# Antibody Fv variants against an archaeal PPC domain-containing protein

The target is a PPC domain-containing protein from Archaea: MEYIVSDKDVFVRLDPGEEIHESIRSLSDEGIESAIITSGIGRIHDAEVAYLDAEGVYQKTKYSGPVELLSTQGNLCPGPDGPFTHIHIVMSDDDMNVLGGHLFSATVTVTAEIHLRILADGVKPNMMCRVAGDGAFVKLELRRD

The starting Fv, with heavy (HC) and light (LC) chains each numbered sequentially: VH: QVQLQESGPGLVKPSETLSLTCTVSGFIVSFKAWHWVRQAPGKGLEWLGVIYVPRRTYYNTPFTSRLTISVDTSKNQFSLKLSSVTAADTAVYYCARLRTYLGTHWGQGTLVTVSS VL: EIVLTQSPDFQSVTPKEKVTITCRASQSVGKGLHWYQQKPDQSPKLLIKHVSTLVSGIPSRFSGSGSGTDFTLTINSLEAEDAATYYCQQSFSRIETFGQGTKLEIK

The two are predicted to dock like this:
């Protein structure tokens, strides 16, 4: 993984074999604790995506072969177990069928090129965090101070 | 290839200021976290503090009144100053970049002895 | 301050045996718990990050487990080169801490 920072913009390149969630969460070790994931494109494999059903259970589907990553959106903030990423993706297969969902995992095949916008100024408490809720859903909490 | 190298005096008199510099090659120091860790002879590792470049610092509680970590981005260096030293501050001092996507990078460590 | 307490402080072990080192945190550190190895006169080396993620190039005989306040480093079949001091570290707080260390020696 390589990245640069320009003011509040973070540009990340993920390399083959790197996992999207783990890689983005690792930015917290560099002091990027809260950010919005605004775009991400590339080619990935073993993409596991889901939707949250009416019973609060994630219904997962895995796509083992390489697919085009068309969109990556979400956020990074502190969570109950450390840095937390909530990410949704859009992807396409080689027949240009479009699919996507709540990202559980995806491994880079060729590249992933991702932009983040930093929210914290480094001198103020982080006003976004994740808290444990009922079931599998981890709630975004917005704090005034 | 990332390399960190500590430099500074190996002997410091009691009550004076211990001053060390870490020179970084292979990475630009900007927008990264850089740590100082020390180890007294025969003792365990003690985390001193971190700078999230350019200016956000966090210090271990016993050192908040004595410790300053700073950065010089033009020289690609970060530095440690520890004021009012005693014999208890005799240790090997490491500069480090901890838990990166590339693993860890540590300097070789430099022994600083506090003695009259 | 989050205090990390390792057990044991010292252990003499036979090659090929399974070794277990524990780390207990004074409060929850989530998954922000890491393991380092330090050999005499060397800088520390990261073995495991975020409880259980093995760092690239580290032998698969090393593994980590645990959650919250209780964590374990396991060496499944000890090698002679594993004689070292092992430290846990937490990064959950912005003020990080190390455990006191566990020294492993070969019988």
């Amino acid at each position: 993984m390589e990245y640069i920072v320009s003011d509040k913009d973070v540009f990340v390149r993920l390399d083959p074999g790197e996992e999207i969630h783990e890689s983005i969460r690792s930015l917290s070790d560099e002091g990027i604790e809260s950010a919005i994931i605004t775009s991400g494109i590339g080619r990935i494999h073993d993409a596991e995506v889901a939707y949250l059903d009416a019973e609060g259970v994630y219904q997962k589907t895995k796509y083992s072969g390489p697919v085009e990553l068309l969109s990556t959106q979400g956020n990074l903030c502190p969570g109950p177990d450390g840095p937390f990423t909530h990410i949704h993706i859009v992807m396409s297969d080689d027949d240009m069928n479009v699919l996507g969902g709540h990202l559980f995992s995806a491994t880079v095949t060729v590249t992933a090129e991702i932009h983040l916008r930093i929210l914290a100024d480094g001198v103020k408490p982080n006003m976004m965090c994740r808290v444990a809720g009922d079931g599998a859903f981890v709630k975004l909490e917005l704090r005034r101070d | 290839q990332v390399q960190l190298q500590e430099s500074g005096p190996g002997l410091v008199k009691p009550s004076e200021t211990l001053s060390l510099t870490c020179t970084v090659s292979g990475f630009i120091v900007s927008f990264k976290a850089w740590h100082w860790v020390r180890q007294a002879p025969g003792k365990g590792l003690e985390w001193l503090g971190v700078i999230y470049v350019p200016r956000r610092t966090y210090y271990n509680t016993p050192f908040t009144s004595r410790l300053t970590i700073s950065v010089d981005t033009s020289k690609n260096q970060f530095s440690l100053k520890l004021s009012s030293v005693t014999a208890a501050d005799t240790a090997v001092y490491y500069c480090a970049r901890l838990r990166t996507y590339l693993g860890t990078h540590w300097g070789q460590g430099t022994l600083v002895t506090v003695s009259s | 301050e989050i205090v990390l307490t390792q057990s044991p402080d010292f252990q003499s072990v036979t090659p090929k045996e399974k070794v277990t080192i524990t780390c207990r945190a004074s409060q929850s550190v989530g998954k922000g718990l890491h393991w380092y190895q330090q050999k005499p006169d060397q800088s520390p080396k990261l073995l495991i990050k975020h409880v259980s993620t093995l760092v690239s190039g580290i032998p698969s005989r090393f593994s980590g487990s645990g959650s919250g306040t209780d964590f374990t480093l396991t060496i499944n079949s000890l090698e002679a080169e594993d004689a070292a001091t092992y430290y846990c570290q937490q990064s959950f707080s912005r003020i990080e801490t190390f455990g006191q260390g566990t020294k492993l020696e070969i019988k």

All structures and binding outcomes here come from computation, not from experiment.

Step 1. HC K32H/R56L with LC F92L gives a large predicted loss. In the starting design, HC K32 grazes target Y3 and E30, HC R56 lies against target G122, and LC F92 covers target D81 and G82. The variant cannot be placed reliably, so its contacts cannot say which edit is responsible.

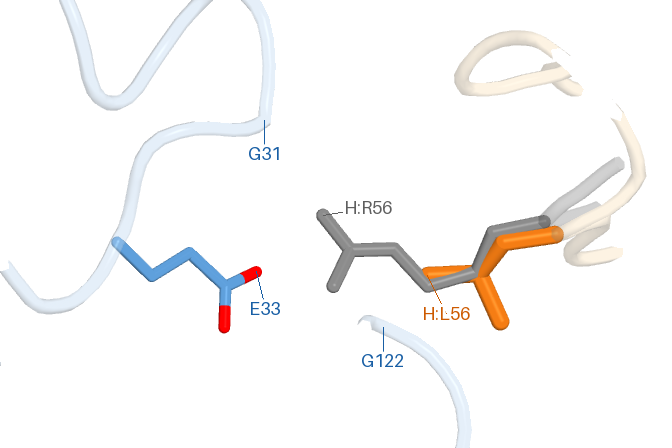
HC R56L, overlaid on the earlier pose, with the old side chain gray, the new one orange and target G31, E33 and G122 blue. The close-ups each come from a single predicted structure, whose polar contacts are dashed; the text counts only contacts that most of the models share.

Step 2. With HC Y52N, in CDR-H2, the modelled interface improves. The tyrosine rests on target E30 and G31, while asparagine keeps only G31. The pose shifts: HC V53 gains a backbone-to-backbone hydrogen bond with target E30 and reaches target V5, and HC F31 meets target I4. The smaller residue probably lets the loop settle closer. This becomes the working design.

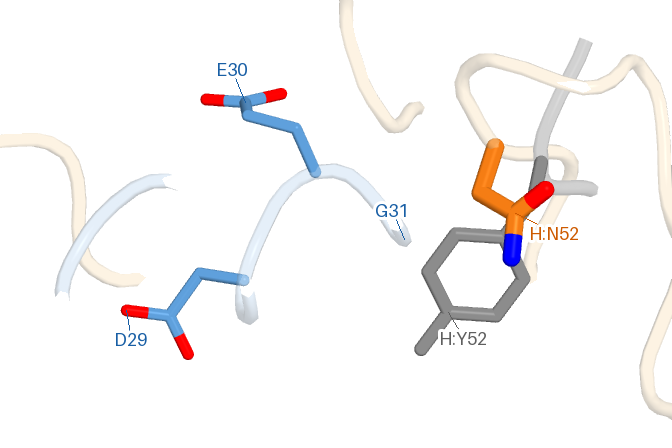
HC Y52N beside target D29, E30 and G31.

Step 3. HC V53I/P54T/R97L is much less likely to bind, by the model. HC I53 keeps the backbone bond to target E30 but loses target V5, and HC T54 contacts target D121 instead of G31. HC L97 cannot form the arginine's salt bridge to target E30. Losing that charge pair is a plausible cause, though no variant isolates it.

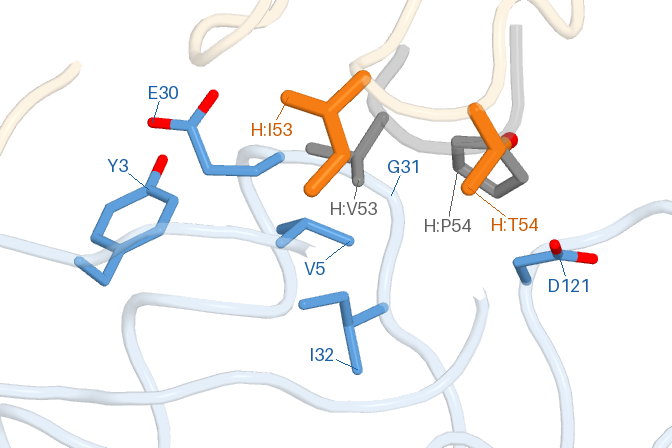
HC V53I/P54T with target V5, E30, G31, I32 and D121.

Step 4. HC A33V/Y101L with LC K31N brings a large predicted loss. Beforehand, HC A33 sits against target E30 and bonds to it through its backbone, HC Y101 touches target E18, and LC K31 shares a backbone hydrogen bond with target D81. No dependable pose emerges afterward, leaving the cause unresolved.

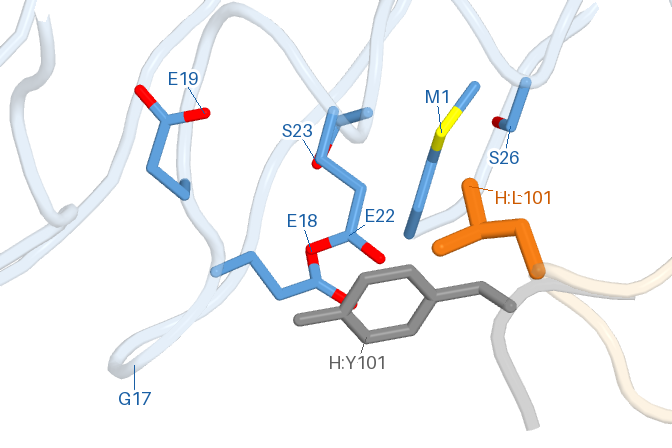
HC Y101L with target M1, E18, E22 and S26.

Step 5. LC R94S, in CDR-L3, leaves the modelled interface about as good as before. Arginine forms a salt bridge with target E33 and leans on target P125, whereas serine only brushes E33. That charge pair seems to add little here, perhaps because water competes for it. The working design keeps the arginine.

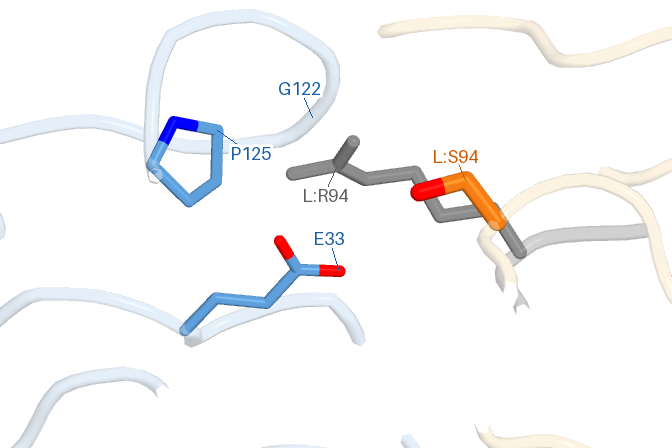
LC R94S near target E33, G122 and P125.

Step 6. LC E96W, also in CDR-L3, yields a large predicted gain. The glutamate has no stable target contact, and tryptophan only grazes target D29. Elsewhere, the HC T100 backbone now bonds to D29, HC Y58 bonds to the backbone of target G122, and HC R56 meets target V123, while contacts with target E18 and P125 lapse. Removing a negative charge near D29 may help, and the ring may brace neighboring loops. The edit is carried forward.

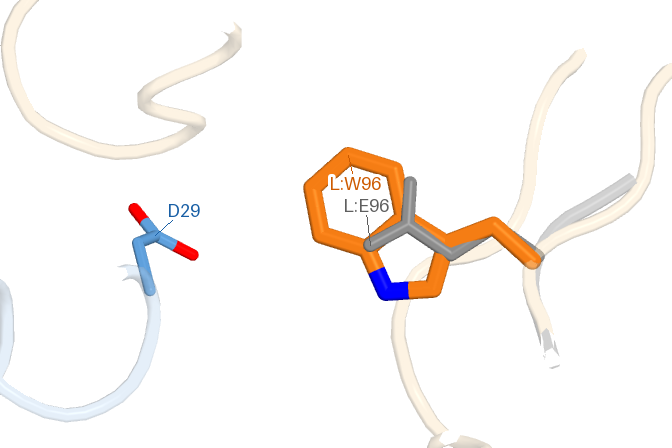
LC E96W and target D29.

Step 7. With HC T100Y, in CDR-H3, the modelled interface deteriorates. Threonine fits against target D29 and hydrogen-bonds to it through both backbone and side chain. Tyrosine retains just the backbone bond, presumably because its hydroxyl lies too far out to reach the carboxylate.

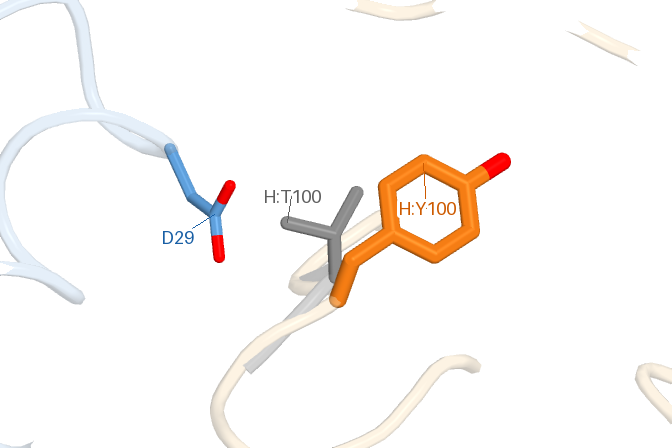
HC T100Y beside target D29.

Step 8. LC W96Q is less likely to bind, by the model. The light touch on target D29 disappears, and HC T100 no longer nestles against that residue. Glutamine is neutral too, so charge removal alone seems insufficient to explain step 6; the bulk of tryptophan probably matters.

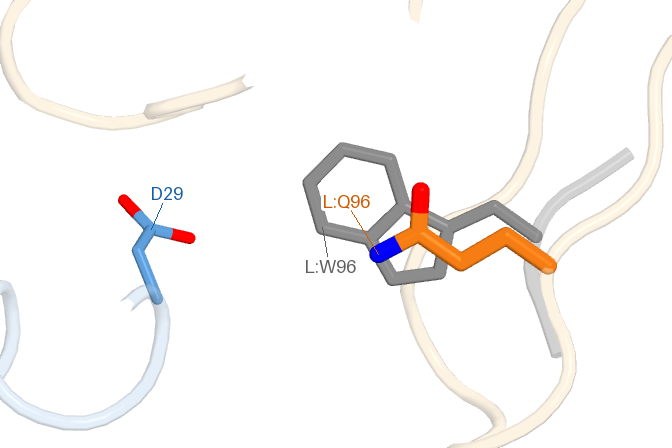
LC W96Q with target D29.

Step 9. LC G30L, in CDR-L1, produces a large predicted loss. Glycine skims target P80 and D81, and leucine makes only glancing contact with the same loop. Meanwhile LC K31 loses its backbone bond to target D81, and LC F92 leaves target D81 and G82. A large side chain appears to disturb how the Fv seats.

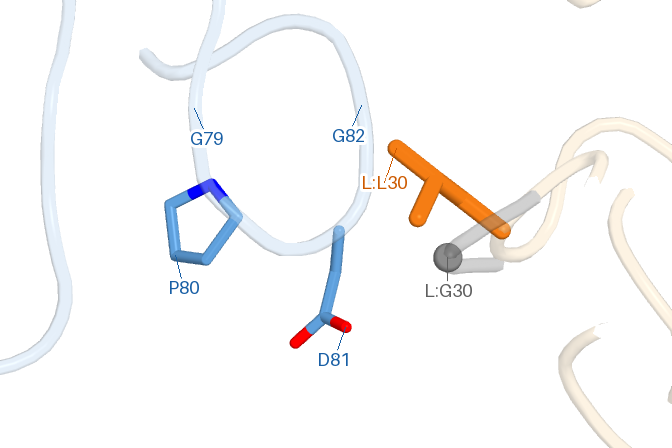
LC G30L by target G79, P80, D81 and G82.

Step 10. HC Y101R makes the modelled interface deteriorate sharply. In the working design, the tyrosine spans target helix residues E22, R25 and S26 and reaches target P83. Arginine keeps R25, S26 and a backbone bond to target D29 but gives up E22 and P83. Hydrogen bonds from HC Y58 and LC R94 to target G122 also go. A broad ring probably suits this surface better than a flexible chain.

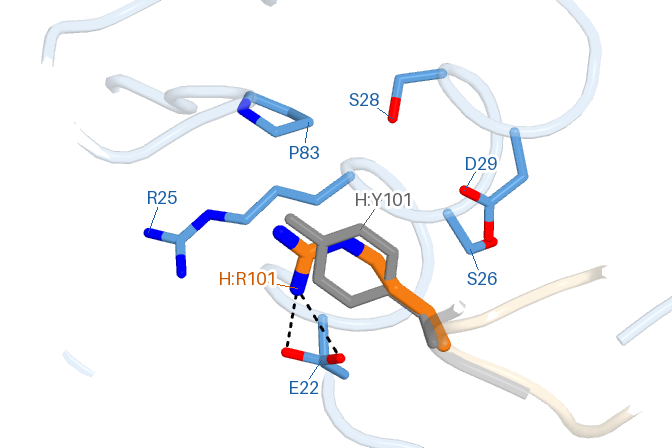
HC Y101R with target E22, R25, S26, D29 and P83.

Step 11. HC F31L/Y58N/L98H is far less likely to bind, by the model. HC F31 normally lies along target strand residues I4 and V5, HC Y58 bonds to the target G122 backbone, and HC L98 grazes target D29. The variant has no trustworthy placement, and the effects of the edits cannot be separated.

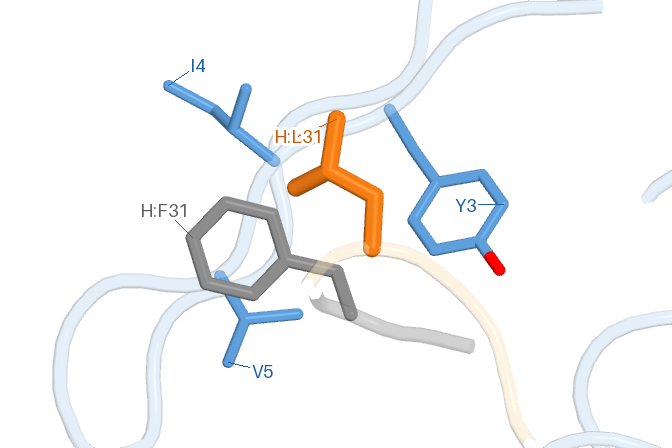
HC F31L, overlaid on the earlier pose, with target Y3, I4 and V5.

Step 12. HC L98F, in CDR-H3, results in a large predicted loss. Both side chains make only marginal contact with target D29, so the contacts do not explain it. The ring might be hard to accommodate within the antibody itself.

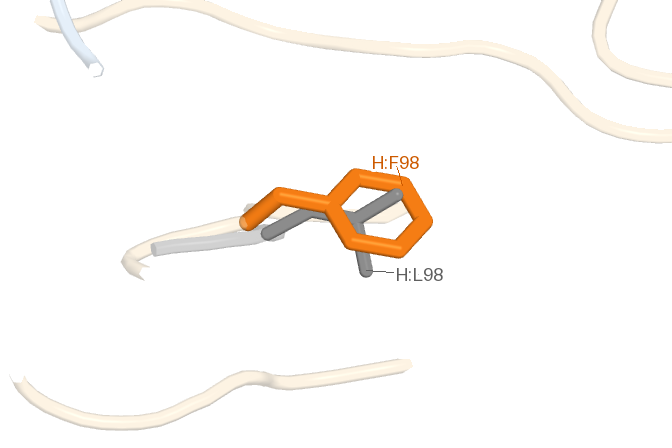
HC L98F, with no target residue near enough to draw.

Step 13. With LC G30W, the modelled interface deteriorates greatly. Tryptophan rests on target P80, which glycine only skims, but LC K31 again loses its backbone bond to target D81, and LC F92 slips off that residue. As with leucine, bulk here seems to unsettle more useful contacts.

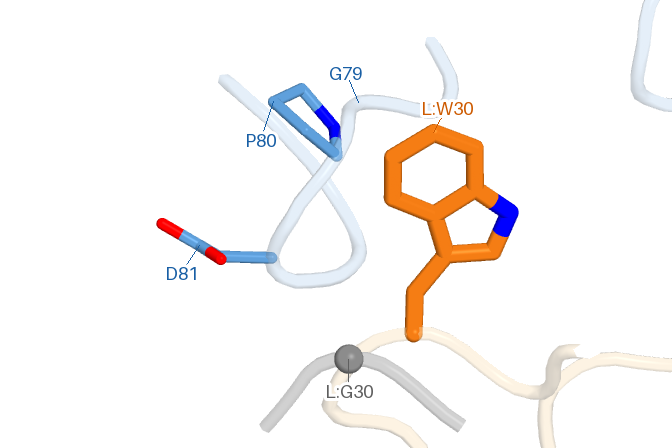
LC G30W next to target G79, P80 and D81.

Step 14. HC P54L/R99N with LC G32M is more likely to bind, by the model. Where HC R99 by now only brushes target D29 and E30, asparagine sits against D29 and hydrogen-bonds to E30 and the target S26 backbone. LC M32 covers target D81, G82 and P83, where glycine hardly reached D81. HC L54 trades proline's packing against target G31 for faint contacts. The asparagine and methionine look the likelier contributors, but neither is tested alone. All three edits enter the working design.

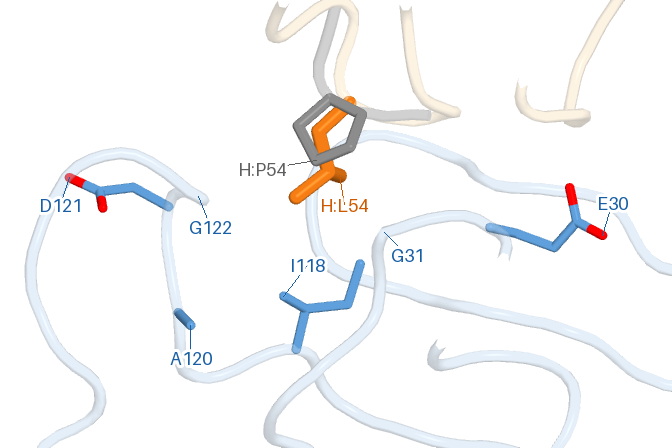
HC P54L among target G31, I118, A120 and D121.

Step 15. LC G30Y gives a predicted loss. Tyrosine presses against target D81 more than glycine does, but across the interface HC V53, HC R56 and HC Y58 lose their contacts with target V5, V123 and G122, respectively. Once more, a large residue here seems to alter the seating of the Fv.

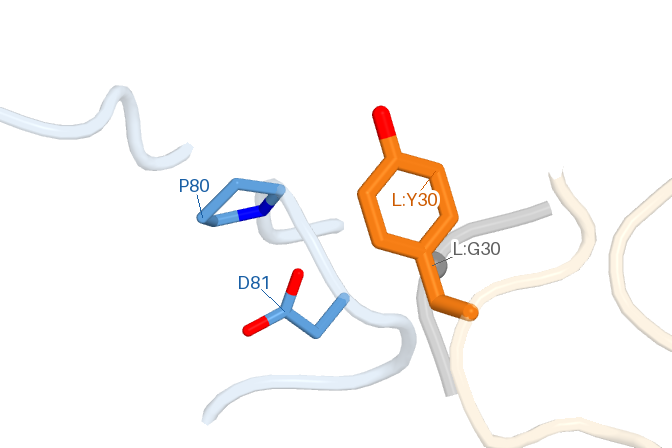
LC G30Y beside target P80 and D81.

Step 16. With HC Y101L, the modelled interface deteriorates. Leucine keeps target E22 and S26 and adds S23, but lacks the tyrosine's reach to target R25 and D29. LC M32 also loses target D81, and LC W96 loses D29. Together with step 10, this suggests that the site prefers tyrosine's broad ring.

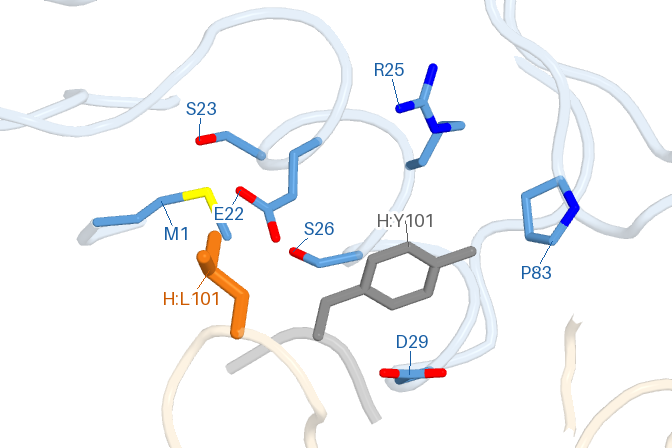
HC Y101L with target E22, S23, R25, S26 and D29.

The best design overall is that of step 14, which carries HC Y52N/P54L/R99N and LC G32M/E96W and shows a large predicted gain over the start: VH: QVQLQESGPGLVKPSETLSLTCTVSGFIVSFKAWHWVRQAPGKGLEWLGVINVLRRTYYNTPFTSRLTISVDTSKNQFSLKLSSVTAADTAVYYCARLNTYLGTHWGQGTLVTVSS VL: EIVLTQSPDFQSVTPKEKVTITCRASQSVGKMLHWYQQKPDQSPKLLIKHVSTLVSGIPSRFSGSGSGTDFTLTINSLEAEDAATYYCQQSFSRIWTFGQGTKLEIK

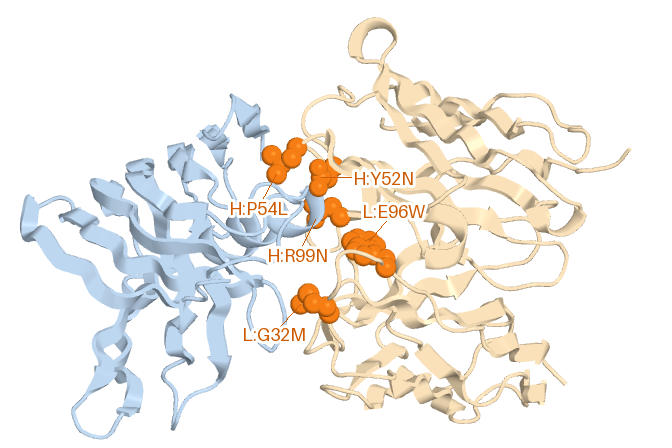
The final complex, with the target pale blue, the binder pale orange and side chains that differ from the start as orange spheres.

The predictions favor a binder centered on the acidic helix residues D29 and E30 of the target. E30 takes a salt bridge from HC R97, a hydrogen bond from HC N99, and backbone bonds from HC A33 and HC V53. D29 suits the short hydroxyl side chain of HC T100, with bulky, neutral LC W96 alongside. Aromatic HC Y101 covers the helix face, and compact HC N52 fits beside target G31.

Around this center, hydrophobic HC F31 and HC V53 meet the target strand at Y3 to V5, while HC R56 and HC Y58 hydrogen-bond to the target backbone at D121 and G122. The backbone of LC K31 and the side chain of LC M32 hold the target loop around D81. The salt bridge from LC R94 appears dispensable where tested.

The predictions argue against large residues in place of LC G30, aromatic rings in place of HC L98 or HC T100, glutamate or glutamine in place of LC W96, and arginine or leucine in place of HC Y101. They favor added bulk only where the surrounding hydrogen bonds and packing largely survive it.